# Fitting a minibinder to a metal-dependent phosphohydrolase

The surface covered by this 63-residue minibinder combines loops, bearing leucines, prolines, aspartates and a tryptophan, with neighbouring helices. It belongs to a metal-dependent phosphohydrolase from Sphingomonadaceae, of which the sequence may be one domain.

Target: MTIQLSDGIALLSGVMFDYARPSNTSFAIEDIARPLANNCRFAGHLPWHYSIAQHAVNVSMLVPRELAFTGLFHDTSEALTNDITTPLKQVIPGFKDLEVSIETEMARQFGFQFPLPPEVKYADLQMLKVEKELIKQDFSDWEVLHGVEDPRLDDLCLDPLNPDQAYQLFMERFYELAA

Starting binder: RRRRRSRRSSRSAFSRRIGEAARGQYENSPLYLFLRRVLAAEGVDVEDMTFTELAIDYLEGRR

Computed backbone of the complex, before any changes:
């Protein structure tokens, strides 16, 4: 098998990821969790580190247990694309197709559901509502949140974690749900 | 006068420990201090509350 090196990046584990053919890469969970923990929500426009990994853990707490693993993995393509804002994605032809191809392959390898169930998408909006008010400190009206019910907060981790703490939080949840 | 819910949470022990370890990172941040000021003015005993506990009480009081 020959992989075109110009189409990929080296992952933390030392394997090459191929953007043109994601199925050429066998992912370790660490290849997902570490970049998610290192990268912030909202393209980093935040007063402290709030990672995609911490967001993923919180979303996994907002769905029924049988969907929690899928909730944890719902943003896994961002390990390879970063958190790209929706307006930017909309002006880049082919970006959404790339995201879908990556998420589809990760779902195959890790065993979560893709396309994402509606319950996971709704929990993501519920978490966005919390993050908007508390973390982003944005009090403007967001149309996407109209009609979204406030989530239960009891199981969420909202502390400002550094990247290593966010990585540990994600890995603990992953092992908890994989057992 | 509206009573604030306590900082009691069903968070896992691991999540709680990692949040306590993060205290040095947030304890002087403007948002943490804002949450403490607002909740204290509403009668909440904020002395030993973590950021997550303050955030939960704050958010639930706005519902």
């Amino acid at each position: 098998m020959t992989i075109q090196l110009s189409d990929g990046i080296a992952l933390l584990s030392g394997v090459m990821f191929d953007y043109a053919r994601p199925s050429n890469t066998s992912f370790a969970i660490e290849d997902i969790a570490r970049p998610l923990a290192n990268n912030c929500r909202f393209a980093g426009h935040l007063p402290w580190h709030y990672s995609i990994a911490q967001h993923a853990v919180n979303v996994s707490m907002l769905v029924p247990r049988e969907l929690a693993f899928t909730g944890l993995f719902h943003d896994t393509s961002e390990a390879l694309t970063n958190d790209i804002t929706t307006p930017l994605k909309q002006v880049i032809p082919g970006f959404k197709d790339l995201e879908v191809s990556i998420e589809t392959e990760m779902a195959r390898q890790f065993g979560f559901q893709f396309p994402l169930p509606p319950e996971v998408k709704y929990a993501d909006l519920q978490m966005l509502k919390v993050e908007k008010e508390l973390i982003k400190q944005d009090f403007s009206d967001w149309e996407v949140l109209h009609g979204v019910e406030d989530p239960r907060l009891d199981d969420l981790c909202l502390d400002p974690l550094n990247p290593d703490q966010a990585y540990q939080l994600f890995m603990e949840r992953f092992y908890e749900l994989a057992a | 006068r509206r009573r604030r819910r306590s900082r009691r949470s069903s968070r896992s022990a691991f999540s709680r420990r990692i949040g306590e370890a993060a205290r040095g990172q947030y304890e002087n941040s403007p948002l943490y201090l804002f949450l403490r000021r607002v909740l204290a003015a509403e009668g909440v005993d904020v002395e030993d509350m973590t950021f997550t506990e303050l955030a939960i009480d704050y958010l639930e009081g706005r519902r």

Every structure and binding outcome here is computed, not measured. Each mutant is made from, and compared with, the best design so far, called the incumbent. Substitutions are always in the binder.

## 1. Position 59

The first mutant has asparagine in place of Leu59, a third-helix residue resting against target Glu133, Leu134 and Leu153. Predicted binding is sharply reduced, and no reliable pose emerges. A small polar amide is probably a poor partner for the two leucines.

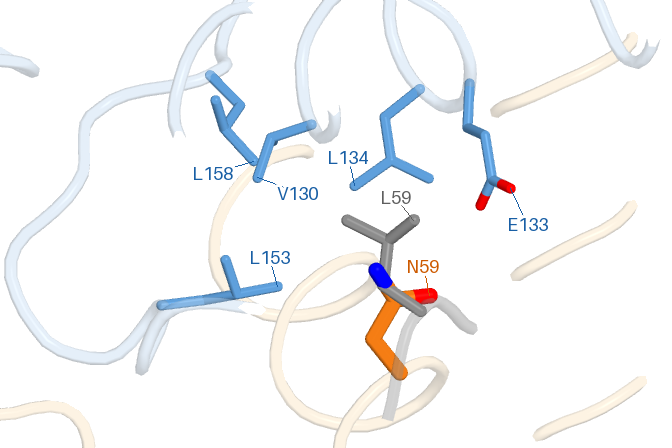
Asparagine (orange, new) in place of Leu59 (gray, old), with target residues in blue, including Glu133, Leu134 and Leu153. These views use one predicted model apiece and draw its polar contacts as dashes; the text follows the consensus of the predictions, so the two can differ.

## 2. Position 29

Isoleucine goes in place of Ser29, a loop residue that only grazes target Trp48. The modelled interaction gets stronger, and this mutant becomes the incumbent. Ile29 lies against target Trp48 and Pro160, and covering these nonpolar rings apparently outweighs losses elsewhere, including the salt bridge from binder Arg11 to target Asp159.

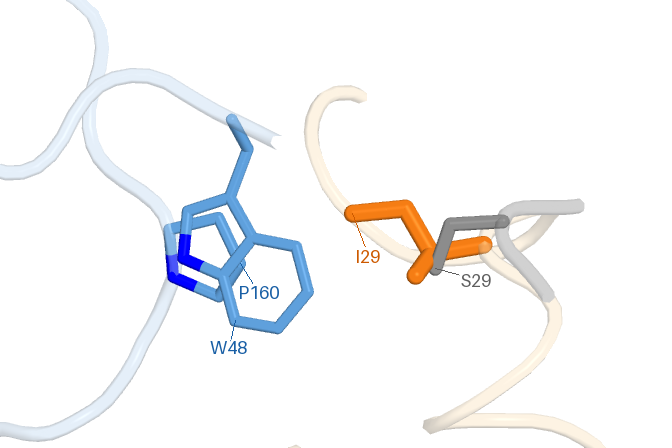
Isoleucine in place of Ser29, with target Trp48 and Pro160.

## 3. Positions 31 and 52

This mutant has asparagine in place of Leu31 and leucine in place of Thr52. In the second helix, Leu31 touches target Trp48 and Leu134; in the third, Thr52 hydrogen-bonds to target Leu158 and Asp159. The mutant ranks far lower. Asn31 bonds to the target backbone at Leu134 and Ile135, while Leu52 merely leans on target Leu158. Lost nonpolar packing, lost hydrogen bonds or both could be responsible.

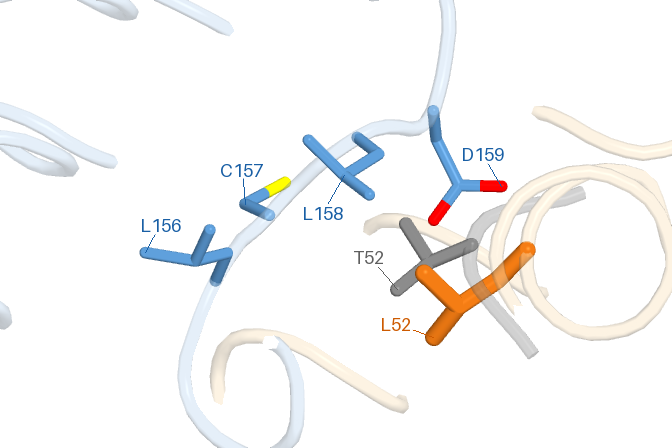
Leucine in place of Thr52, with target Leu158 and Asp159.

## 4. Positions 56 and 63

Methionine in place of third-helix Ile56 accompanies asparagine in place of the terminal Arg63. Both original residues touch target Leu153, and the arginine also forms a salt bridge with target Asp150 and a hydrogen bond to the Pro151 backbone. A much weaker binder is expected. Met56 reaches target Leu153 and Asp154, but Asn63 holds no lasting contact. The missing arginine is a plausible cause, though its effect is not isolated.

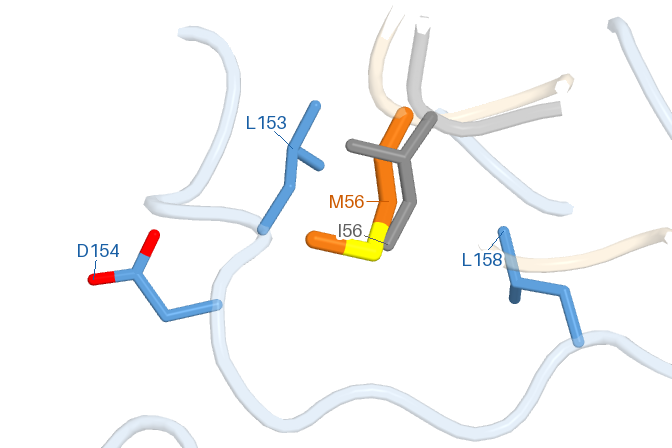
Methionine in place of Ile56, with target Leu153, Asp154 and Leu158.

## 5. Position 25

Lysine is put in place of Gln25, which lies in the first helix against target Pro160 and Asn162. The modelled interaction gets much weaker, and the binder cannot be placed with confidence. This site may suit a neutral amide better than a longer, charged side chain.

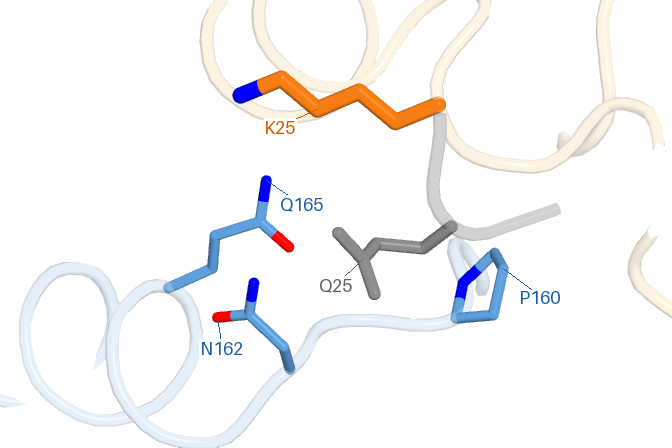
Lysine in place of Gln25, with target Pro160, Asn162 and Gln165.

## 6. Positions 11 and 63

Lysine stands in place of both Arg11, a loop residue touching target Asp155, and Arg63, which engages target Asp150, Pro151 and Leu153. By the score, the mutant is inferior. Lys11 hardly reaches the target, and Lys63 touches Asp150 without a salt bridge. Charge is conserved, so arginine's broad, hydrogen-bonding tip probably matters at one or both sites.

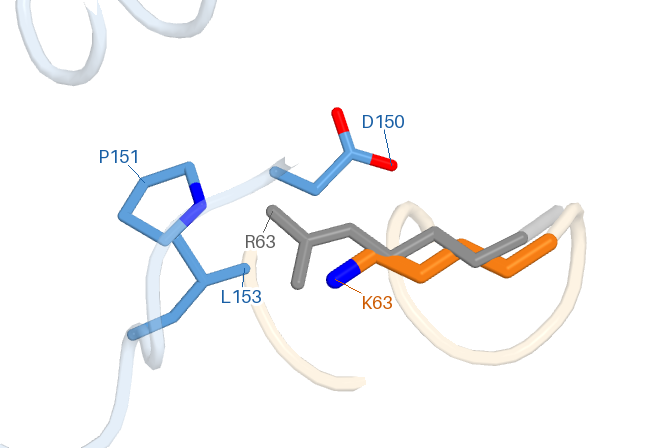
Lysine in place of Arg63, with target Asp150, Pro151 and Leu153.

## 7. Position 29

Here threonine is in place of Ile29, which covers target Trp48 and Pro160. Predicted binding is reduced. Thr29 makes no persistent contact; like the original serine, it seems too short and polar to span the rings.

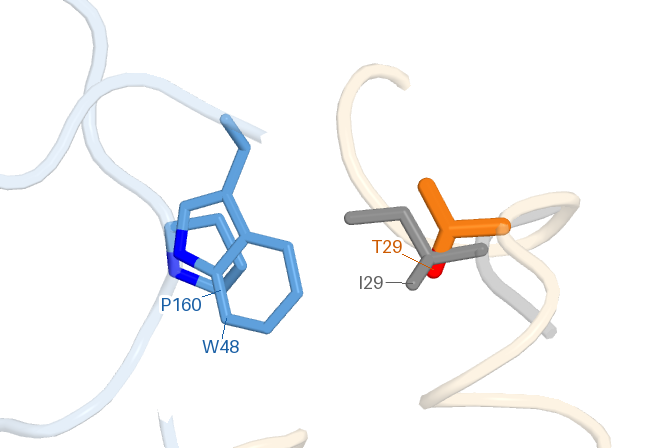
Threonine in place of Ile29, with target Trp48 and Pro160.

## 8. Position 14

The substitution is glutamine in place of Phe14, a first-helix residue lying on target Leu169 and Glu172. Predicted binding is essentially unchanged, and the incumbent stays. Gln14 hydrogen-bonds to target Glu172, which may compensate for the ring's packing.

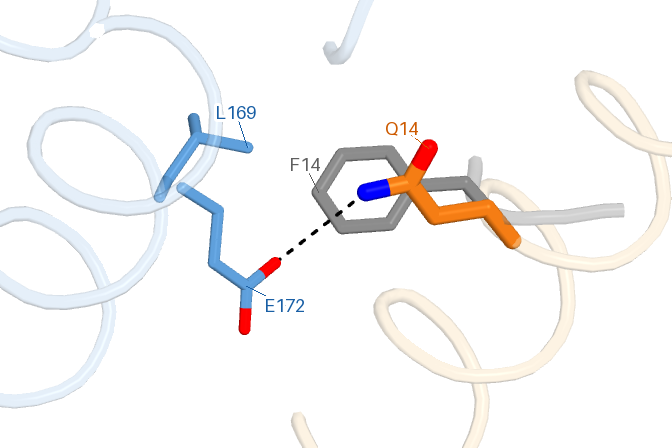
Glutamine in place of Phe14, with target Leu169 and Glu172.

## 9. Positions 25 and 26

Asparagine in place of Gln25 is paired with glutamine in place of Tyr26. Both originals touch target Pro160, with Gln25 also meeting Asn162 and the loop residue Tyr26 meeting Asp159. The mutant is far inferior by the score and has no dependable pose. Shortening the amide or removing the ring could each uncover the proline.

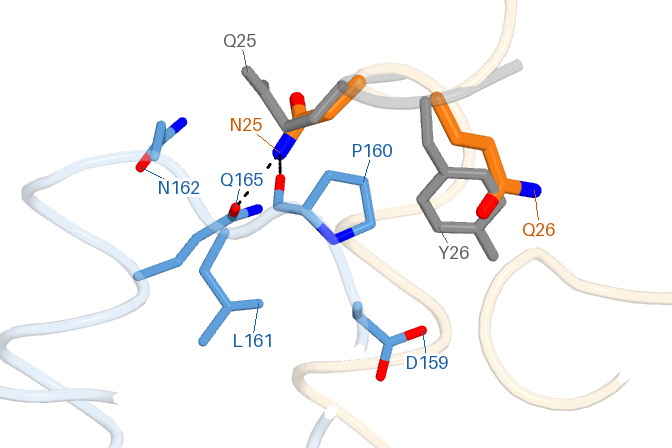
Asparagine and glutamine in place of Gln25 and Tyr26, with target Asp159, Pro160 and Asn162.

## 10. Positions 17 and 25

This mutant carries phenylalanine in place of first-helix Arg17, which brushes target Glu172, and serine in place of Gln25, the neighbour of target Pro160 and Asn162. It ranks much lower, with its placement uncertain. Serine may lack glutamine's reach, although the phenylalanine could also contribute.

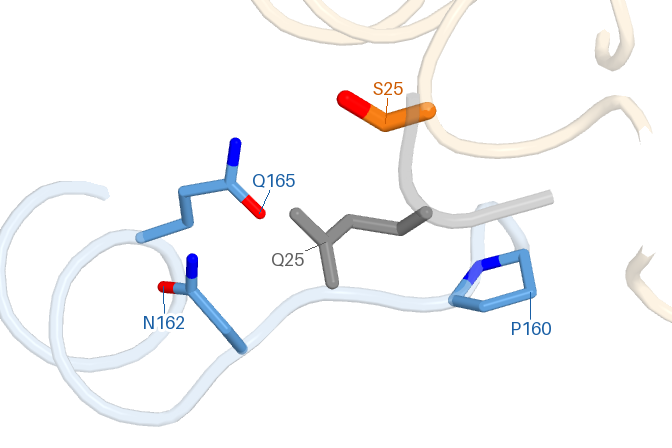
Serine in place of Gln25, overlaid on the earlier design's pose, with target Pro160, Asn162 and Gln165.

## 11. Positions 15 and 51

Tyrosine goes in place of first-helix Ser15, which scarcely meets target Leu156, and leucine in place of third-helix Phe51, which nestles among target Trp48, Leu158, Asp159 and Pro160. Predicted binding is greatly reduced, and no convincing complex forms. Leucine may underfill the ring's site, or tyrosine may crowd the interface.

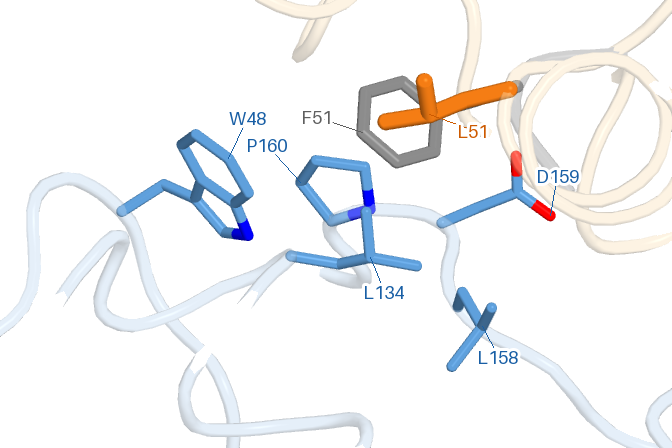
Leucine in place of Phe51, with target Trp48, Leu158, Asp159 and Pro160.

## 12. Positions 25 and 26

Arginine in place of Gln25 comes with tryptophan in place of Tyr26, altering the pair that covers target Asp159, Pro160 and Asn162. The mutant is expected to be a far weaker binder, and its pose is unresolved. Both side chains grow, so crowding is possible, as is intolerance of charge at position 25.

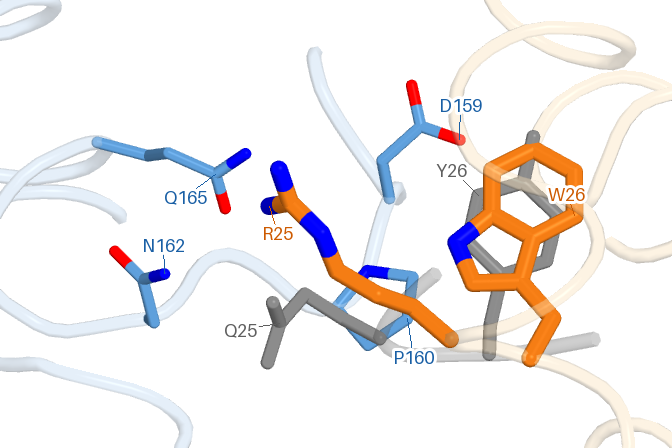
Arginine and tryptophan in place of Gln25 and Tyr26, with target Asp159, Pro160 and Asn162.

## 13. Positions 10 and 12

The N-terminal loop receives alanine in place of Ser10, which has no stable contact, and proline in place of Ser12, which skims target Asp155. Predicted binding is improved, and both substitutions enter the incumbent. Pro12 rests on target Met61, the backbones of binder Ala10 and Arg11 hydrogen-bond to that of target Asp154, and Arg11 regains its salt bridge with target Asp159. Proline may stiffen the loop in a useful shape, but the credit belongs to the pair.

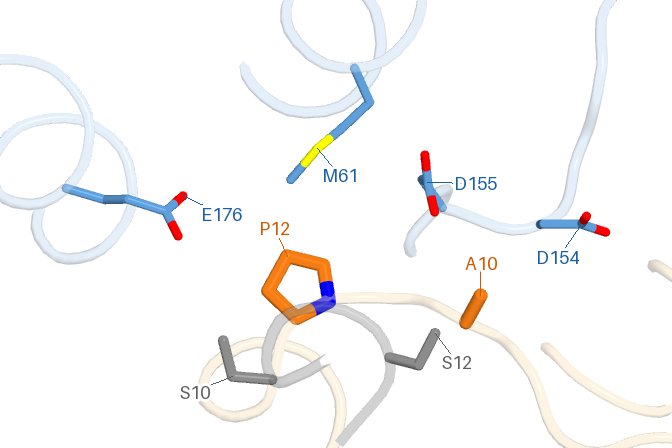
Alanine and proline in place of Ser10 and Ser12, with the old binder overlaid on the new pose, beside target Met61, Asp154 and Asp155.

## 14. Positions 15 and 26

Valine is placed at the site of Ser15, which lightly touches target Cys157 and Leu169, and glutamine in place of Tyr26, which lies on target Asp159 and Pro160. The modelled interaction gets far weaker. Val15 meets target Cys157 and Gln26 retains Pro160, but the binder's N-terminal loop loses its backbone bonds and salt bridge. Valine may displace that loop, or the tyrosine ring may be missed.

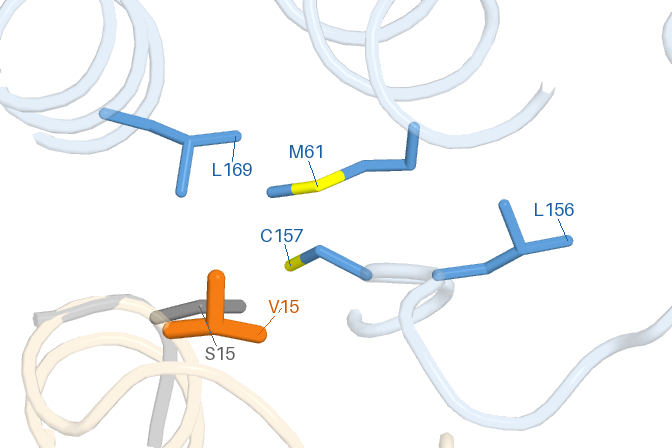
Valine in place of Ser15, with target Met61, Cys157 and Leu169.

## 15. Positions 22 and 63

Histidine in place of first-helix Ala22 joins methionine in place of Arg63. The alanine barely reaches target Pro160, Leu161 and Gln165; the arginine pairs with target Asp150. This mutant ranks far below the incumbent. His22 hydrogen-bonds to target Gln165, and Met63 spreads over target Lys129, Val130, Glu133, Asp150 and Leu153. These gains apparently cannot offset the lost salt bridge and the lost backbone bonds to target Asp154.

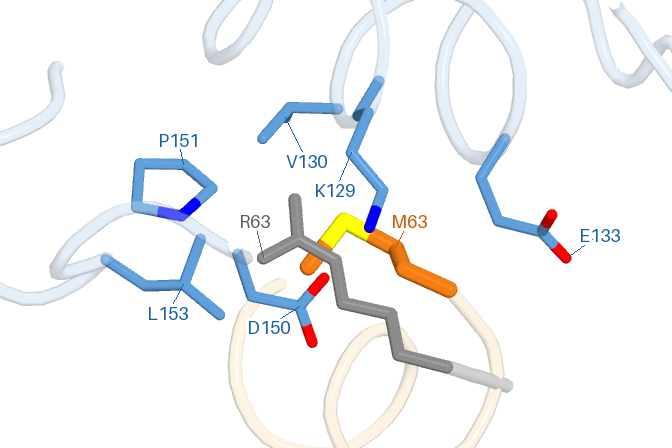
Methionine in place of Arg63, with the old binder overlaid on the new pose, beside target Val130, Glu133, Asp150 and Leu153.

## 16. Positions 11 and 18

The mutant has histidine in place of Arg11, which engages target Asp154, Asp155 and Asp159, and valine in place of first-helix Ile18, which touches target Leu161, Gln165, Gln168 and Leu169. It is expected to be a weaker binder. His11 has no regular partner, and Val18 keeps only target Leu161. Shorter reach at either position could explain the decline.

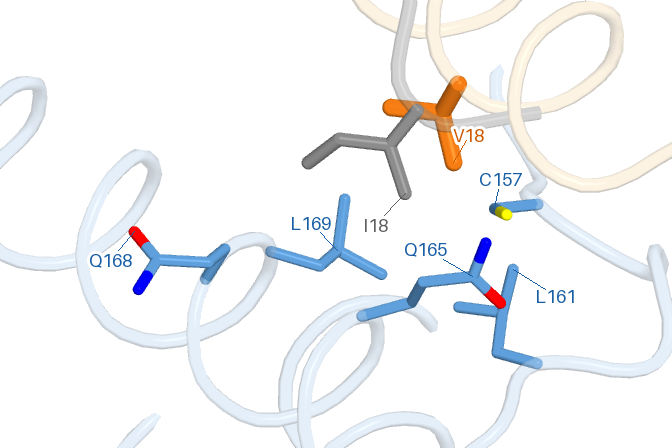
Valine in place of Ile18, with target Leu161, Gln165, Gln168 and Leu169.

## 17. Position 28

Proline goes in place of Asn28, a loop residue with no consistent target contact. Predicted binding is severely reduced, leaving no trustworthy pose. Contacts do not explain this; proline may distort the loop that presents binder Tyr26 and Ile29.

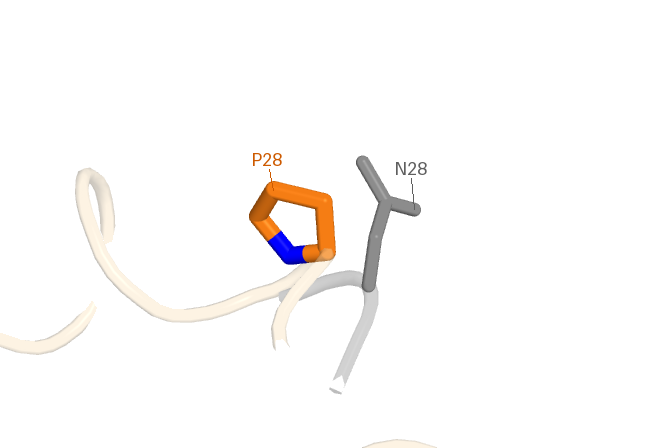
Proline in place of Asn28, with no target residue near enough to draw.

## What the target wants

The best design is mutant 13, carrying Ala10, Pro12 and Ile29. It ranks far above the start and has a confidently predicted interface.

Final binder: RRRRRSRRSARPAFSRRIGEAARGQYENIPLYLFLRRVLAAEGVDVEDMTFTELAIDYLEGRR

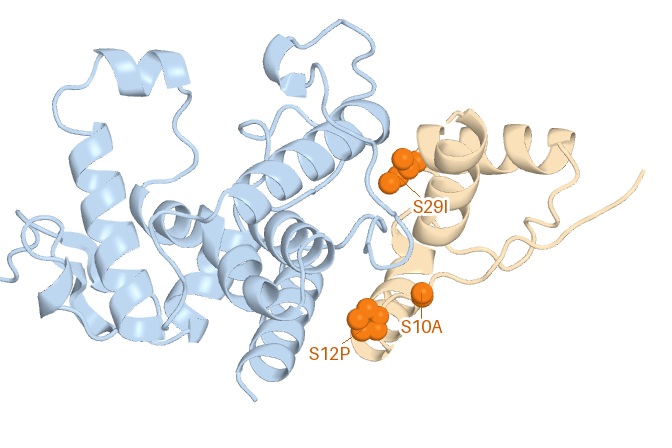
The whole final complex, with the target pale blue, the binder pale orange and side chains that differ from the start as orange spheres.

The predictions favor nonpolar cover for target Trp48 and Pro160, supplied by binder Ile29 with Tyr26, Leu31 and Phe51. They also favor Leu59 beside target Leu153 and neutral Gln25 beside target Asn162. Evidence from paired substitutions, which is less direct, supports Ala10 and Pro12 in the N-terminal loop, isoleucine at 18, the hydrogen-bonding Thr52, and arginines at 11 and 63 facing target Asp159 and Asp150. Binder position 14 accepts either phenylalanine or glutamine.

The models argue against small polar residues at binder positions 29 and 59, lysine at 25, proline at 28, and new contacts gained at the expense of established salt bridges and hydrogen bonds.